# Side-chain replacements in a minibinder for a DUF1659 protein

Target, a DUF1659 domain-containing protein from Aliicoccus persicus: MLFKTSARFYFYELNEEGQERQRMRSIANVDVSADDQAITDLANVYEALTNDLYHLVEKQETSLLAR

Starting minibinder: SDIKELKKLFKEFKKMLKNGASRRDILMTFLKMVYVAAKLSTKEAKKIIFKGADKADKTKDKKLAILVEQFKNVAKIFSEDVLKNMLDIVESQ

The site comprised a helical stretch of the target from Ala38 to Thr50, strand residues around Ile27 and a loop from Asn29 to Ala34. The binder faced it mainly with helices 4 and 5 and the loop between them, while helix 2 reached target Leu49. All structures and binding effects were computed, not measured.

## Away from the interface

The first design, Lys43→Pro/Lys63→Arg, changed binder residues that had no steady target contact. Relative to the start, it was predicted to bind better, and it became the best design so far. Neither new residue engaged the target, so the contacts did not explain the gain.

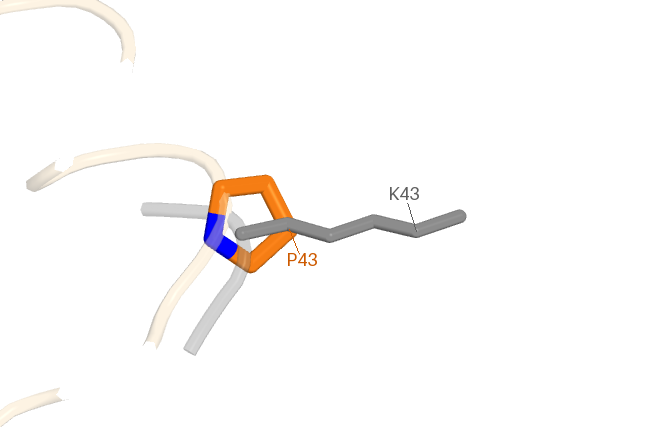
Lys43→Pro, with no target residue near enough to draw; close-ups show old side chains in gray, new ones in orange and target residues in blue. These views use one predicted model apiece and draw its polar contacts as dashes; the text follows the consensus of the predictions, so the two can differ.

## The target helix and its adjoining loop

Ile77→Trp/Phe78→Ile/Val82→Phe/Asn85→Trp altered a stretch where Ile77 touched target Ala34 and Ala38, Phe78 lay among Val30, Ala34, Ala38, Ile39 and Leu42, Val82 met Leu42, and Asn85 hydrogen-bonded to Tyr46. If adopted, it was predicted to leave the best design so far much the better binder. No reliable bound arrangement emerged, perhaps because the added aromatic bulk crowded the interface.

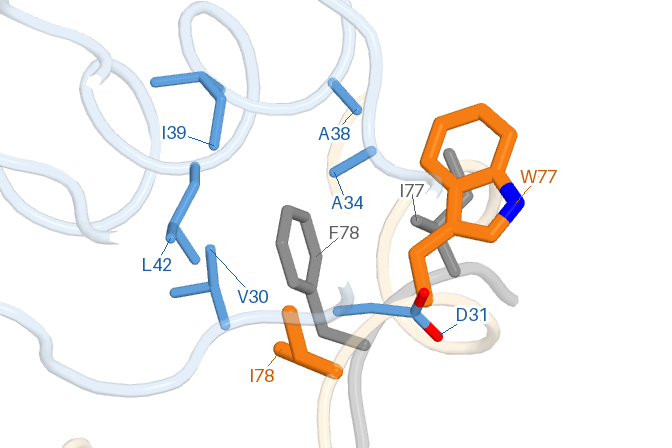
Ile77→Trp and Phe78→Ile, laid onto the earlier design's pose, with target Val30, Ala34, Ala38 and Leu42.

In Phe71→Leu/Asn85→Lys, the old phenylalanine rested on target Val45 and Leu49, and the asparagine bonded to Tyr46. Predicted affinity held steady, and the pair was not kept. Leu71 retained Val45, binder Leu27 settled against Leu49, and Lys85 only grazed target Ala28 and Tyr46. The hydrogen bond was either dispensable or compensated for.

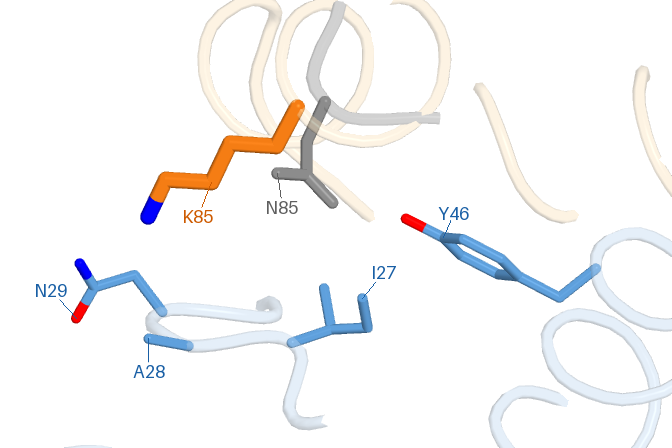
Asn85→Lys beside target Ile27, Ala28, Asn29 and Tyr46.

Val74→Ala/Phe78→Tyr changed the valine against target Asp41 and Leu42, along with the phenylalanine in the neighboring nonpolar patch. Relative to the best design so far, it was predicted to bind far worse. The complex could not be modelled with confidence. Alanine may have left a gap, or the tyrosine hydroxyl may have been buried without a partner.

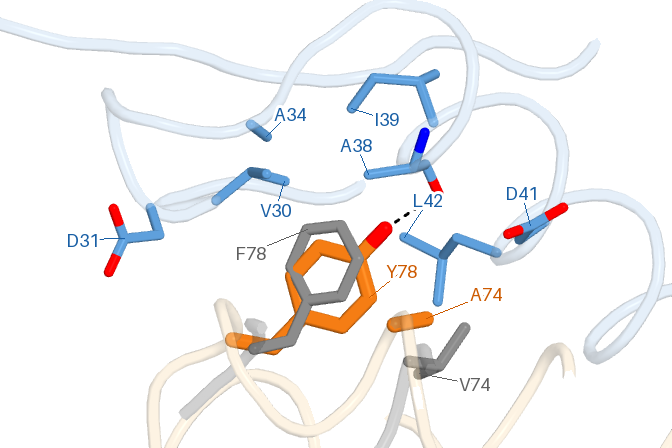
Val74→Ala and Phe78→Tyr near target Val30, Ala38, Asp41 and Leu42.

## Around target Leu49

Arg24→Glu replaced a side chain that hydrogen-bonded to the backbone of target Leu49. With this change, the best design so far was expected to remain the better binder. Glu24 made no lasting contact. Backbone carbonyls near a helix end favor hydrogen-bond donors and positive charge, and glutamate offered neither.

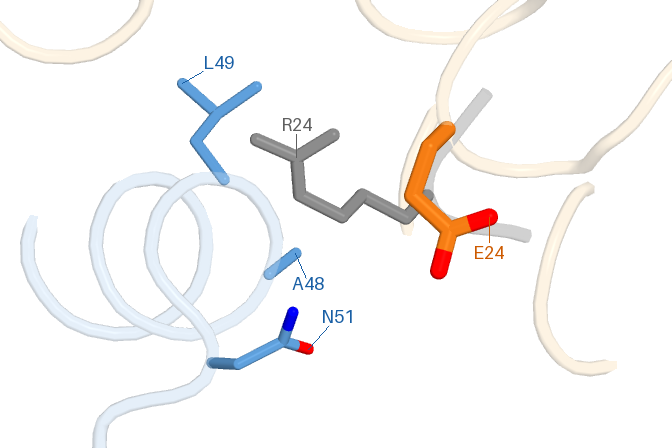
Arg24→Glu near target Ala48, Leu49 and Asn51.

Val90→Leu enlarged another residue lying against target Leu49. Predicted affinity declined. Leu90 reached the same partner and nothing new, suggesting that the extra length brought a poorer fit.

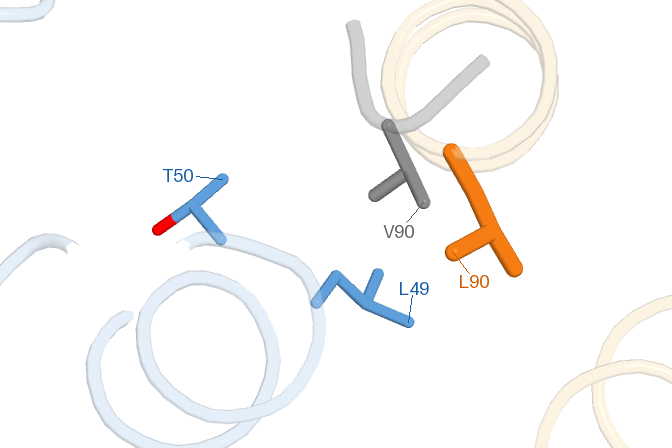
Val90→Leu beside target Leu49 and Thr50.

Arg24→Lys/Gln70→Asn/Phe78→Tyr/Val90→Thr changed the arginine and valine at target Leu49, the glutamine against Asp41 and Asn44, and the phenylalanine near Leu42. This design was expected to bind far worse than the best so far, and its placement on the target was uncertain. Tyr78 had now appeared in both this and an earlier large loss, which made it suspect, though it was never tested alone.

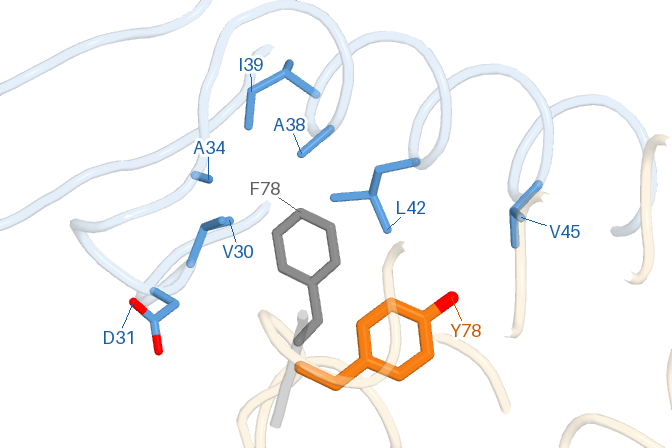
Phe78→Tyr among target Val30, Ala34, Ala38, Ile39 and Leu42.

Next came Leu27→Phe/Phe71→Leu/Val90→Thr/Gln93→Asn. Binder Leu27 had brushed target Ala48 and Leu49, Phe71 had covered Val45 and Leu49, Val90 had met Leu49, and Gln93 had touched Thr50. The design was predicted to match the best so far and was set aside. Phe27 reached Val45 and Leu49, plausibly filling space vacated at position 71. Thr90 kept Leu49, while Asn93 lost its contact.

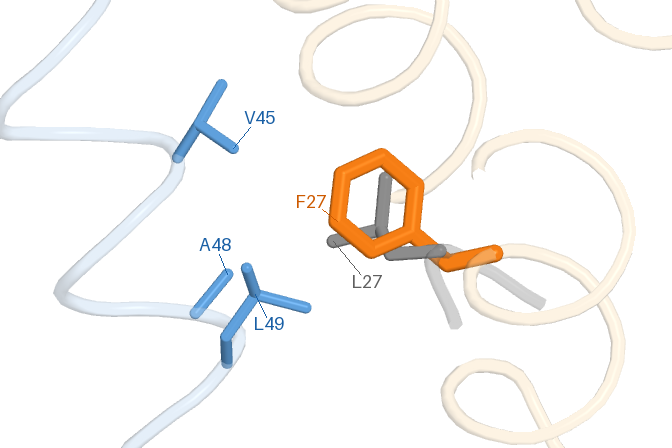
Leu27→Phe against target Val45, Ala48 and Leu49.

Arg24→Gln/Leu27→Ile replaced the donor to the target Leu49 backbone and the leucine loosely beside it. Computed affinity fell. Yet Gln24 kept the backbone bond and added one to target Asn51, and binder Ile27 nestled against Leu49. Losing the positive charge or putting a β-branched residue in a helix may have cost more than these contacts returned.

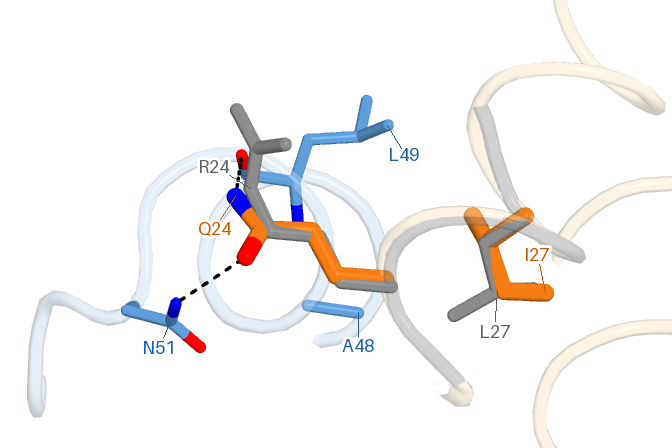
Arg24→Gln and Leu27→Ile near target Ala48, Leu49 and Asn51.

## The nonpolar face of the target helix

Val74→Leu lengthened the side chain on target Asp41 and Leu42. Relative to the best design so far, it was predicted to bind worse. Leu74 also reached Ala38, but binder Ile77 and Phe78 both lost that residue, and Phe78 lost Ala34. The leucine seemed to gain its contact by displacing its neighbors.

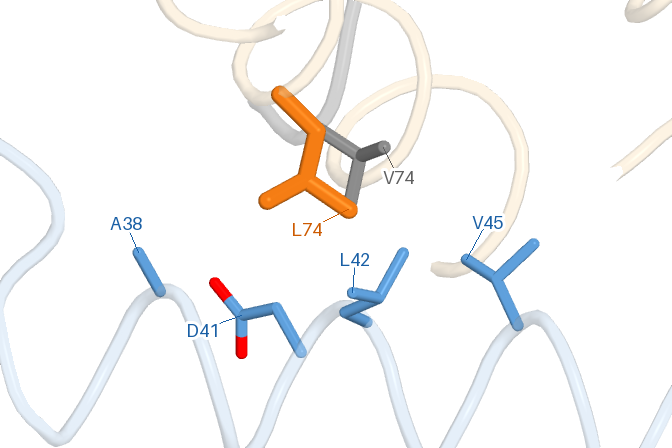
Val74→Leu against target Ala38, Asp41 and Leu42.

Phe71→Leu was then tried alone, removing the ring over target Val45 and Leu49. It was predicted to outperform the best design so far and was carried forward. Leu71 held only Val45, while binder Arg24 and Leu27 closed against Leu49. The smaller side chain may have let helix 2 approach, a benefit that its companion replacements had perhaps offset earlier.

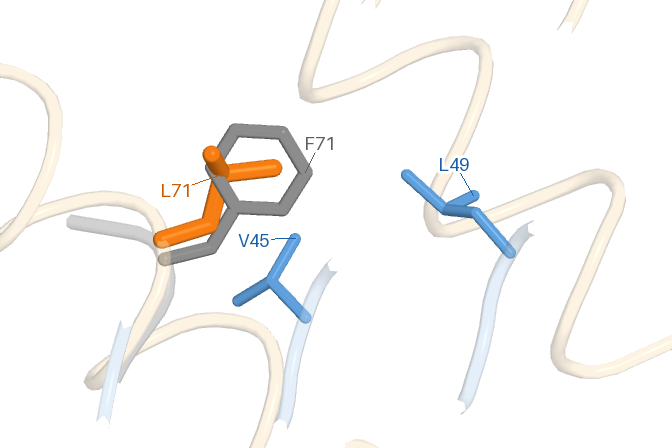
Phe71→Leu beside target Val45 and Leu49.

Phe78→Leu removed the ring contacting target Val30, Ala34, Ala38, Ile39 and Leu42. Predicted affinity improved, making this the best design so far. Leu78 touched only Leu42, but binder Val74 gained Ala38, and Ile77 gained Val30 and a backbone-to-backbone hydrogen bond with target Asp31. Although some contacts elsewhere lapsed, less bulk apparently let the binder sit closer to the target loop.

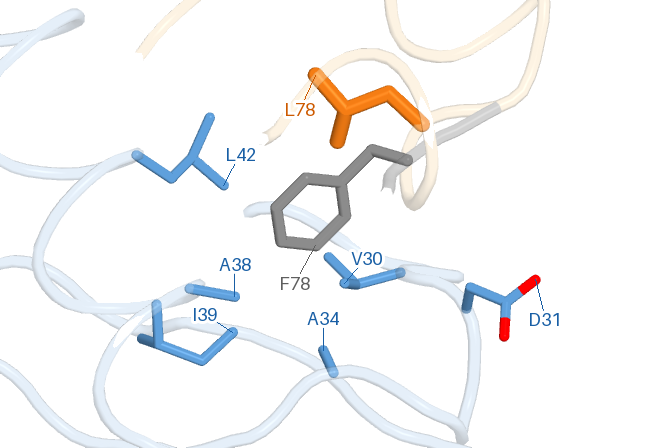
Phe78→Leu with target Val30, Asp31, Ala38 and Leu42.

Leu71→Ala/Met86→Tyr changed the leucine on target Val45 and the methionine on Val45 and Tyr46. The variant was predicted to bind far worse than the best design so far. Tyr86 spread over target Ile27, Leu42, Tyr46 and Leu49 and bonded to the Tyr46 backbone, but Ala71 hardly reached Val45, and binder Leu78 lost Leu42. Uncovering Val45, wedging in a ring, or both could have been responsible.

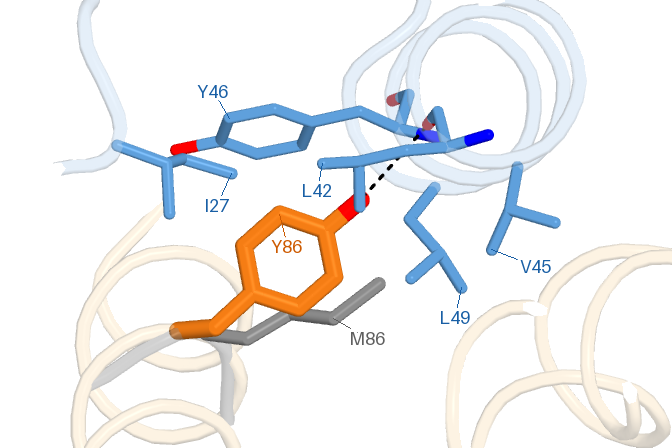
Met86→Tyr among target Ile27, Leu42, Val45, Tyr46 and Leu49.

## The edges of the site

In Lys14→Leu/Met28→Phe/Ile77→Tyr/Ile89→Thr, binder Lys14 had no steady partner, Met28 skimmed target Leu49, and Ile89 skimmed Arg25 and Thr50. Ile77 lay on target Val30, Asp31, Ala34 and Ala38. This design was expected to surpass the best so far, and all four replacements were kept. Phe28 pressed against Leu49, while Tyr77 retained the Asp31 backbone bond and covered Asp31, Ser33, Ala34 and Ala38. Leu14 remained off the interface and Thr89 marginal. The rings offered a plausible explanation, but neither was isolated.

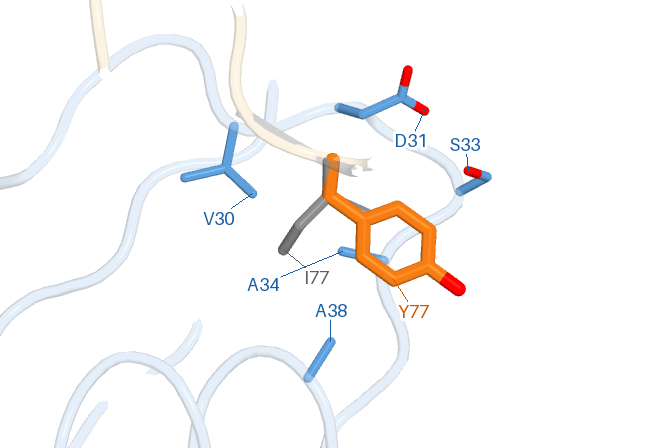
Ile77→Tyr along target Asp31, Ser33, Ala34 and Ala38.

Gln70→Lys replaced a residue that now hydrogen-bonded to target Asp41 and Asn44. Modelled affinity stayed about level, and glutamine was retained. Lys70 formed a salt bridge with Asp41, which may simply have balanced the lost hydrogen bonds and reduced packing at binder Val74 and Met86.

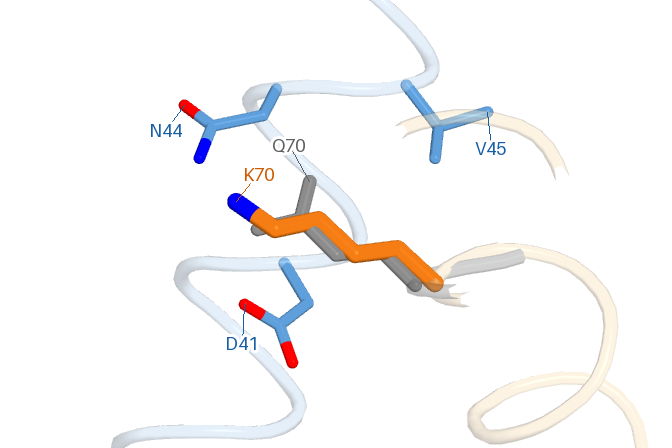
Gln70→Lys near target Asp41, Asn44 and Val45.

Leu71→Ile/Tyr77→Asn altered the contact with target Val45 and the ring along the target loop. Relative to the best design so far, it was expected to bind far worse. Ile71 still met Val45, but Asn77 scarcely touched Asp31 and Ala38, and the backbone bond disappeared. Lost loop coverage looked the likelier cause, though isoleucine could have contributed.

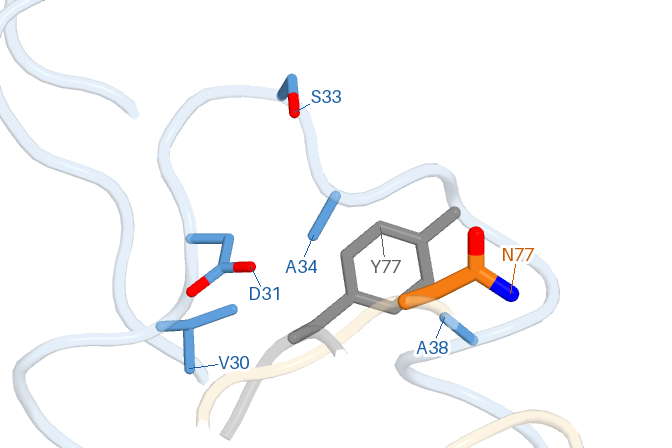
Tyr77→Asn near target Asp31, Ser33, Ala34 and Ala38.

Leu67→Tyr enlarged the residue on target Asn44 and Ala48. It was predicted only to equal the best design so far and was not adopted. Tyr67 kept the same partners, while binder Gln70 lost its bond to Asn44. This edge seemed to tolerate a ring without rewarding it.

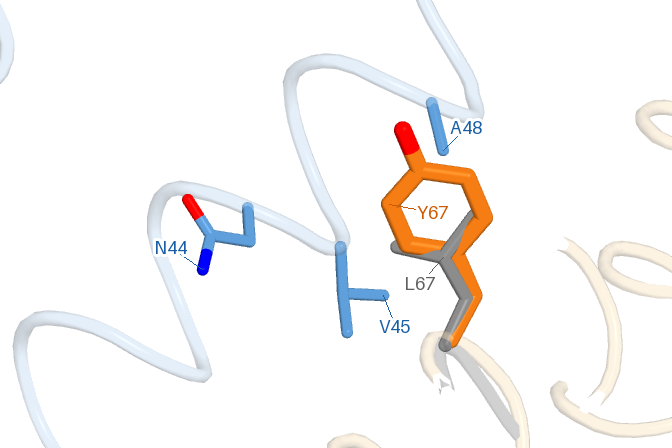
Leu67→Tyr beside target Asn44, Val45 and Ala48.

## What this target wants from a binder

The best design overall carried Lys14→Leu/Met28→Phe/Lys43→Pro/Lys63→Arg/Phe71→Leu/Ile77→Tyr/Phe78→Leu/Ile89→Thr. It had a confidently modelled interface and was predicted to bind far better than the start.

Final sequence: SDIKELKKLFKEFLKMLKNGASRRDILFTFLKMVYVAAKLSTPEAKKIIFKGADKADKTKDKRLAILVEQLKNVAKYLSEDVLKNMLDTVESQ

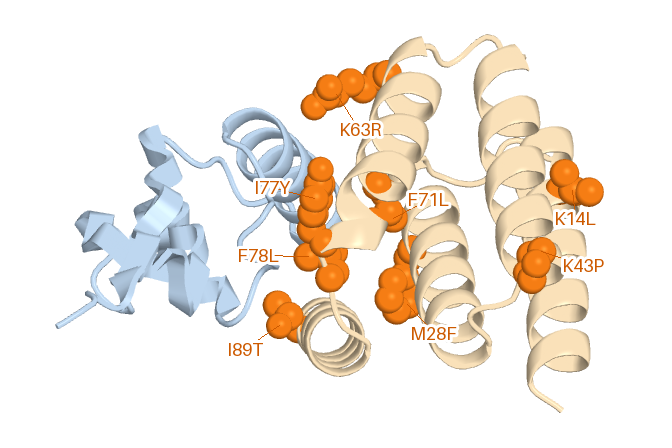
The final complex, with the target in pale blue, the binder in pale orange and side chains differing from the start as orange spheres.

The predictions favored moderate, nonpolar side chains against target Ala38, Leu42 and Val45: leucine at binder positions 71 and 78 and valine at 74, with Met86 retained alongside Tyr46. Around target Leu49, they favored Arg24 bonding to the backbone and a nonpolar rim of binder Leu27, Phe28 and Val90. At the target loop, they favored a backbone bond from position 77 to Asp31, with tyrosine covering the nearby surface, although Tyr77 and Phe28 were supported only in combination. Position 70 accepted glutamine or lysine opposite target Asp41, and position 67 accepted leucine or tyrosine.

The predictions argued against glutamate at 24 and leucine at 74 or 90. Less directly, they disfavored tyrosine at 78, asparagine at 77, alanine at 71 paired with tyrosine at 86, and several new aromatics crowded between 77 and 85. How well a side chain let its neighbors fit appeared to matter more than how many target residues it touched.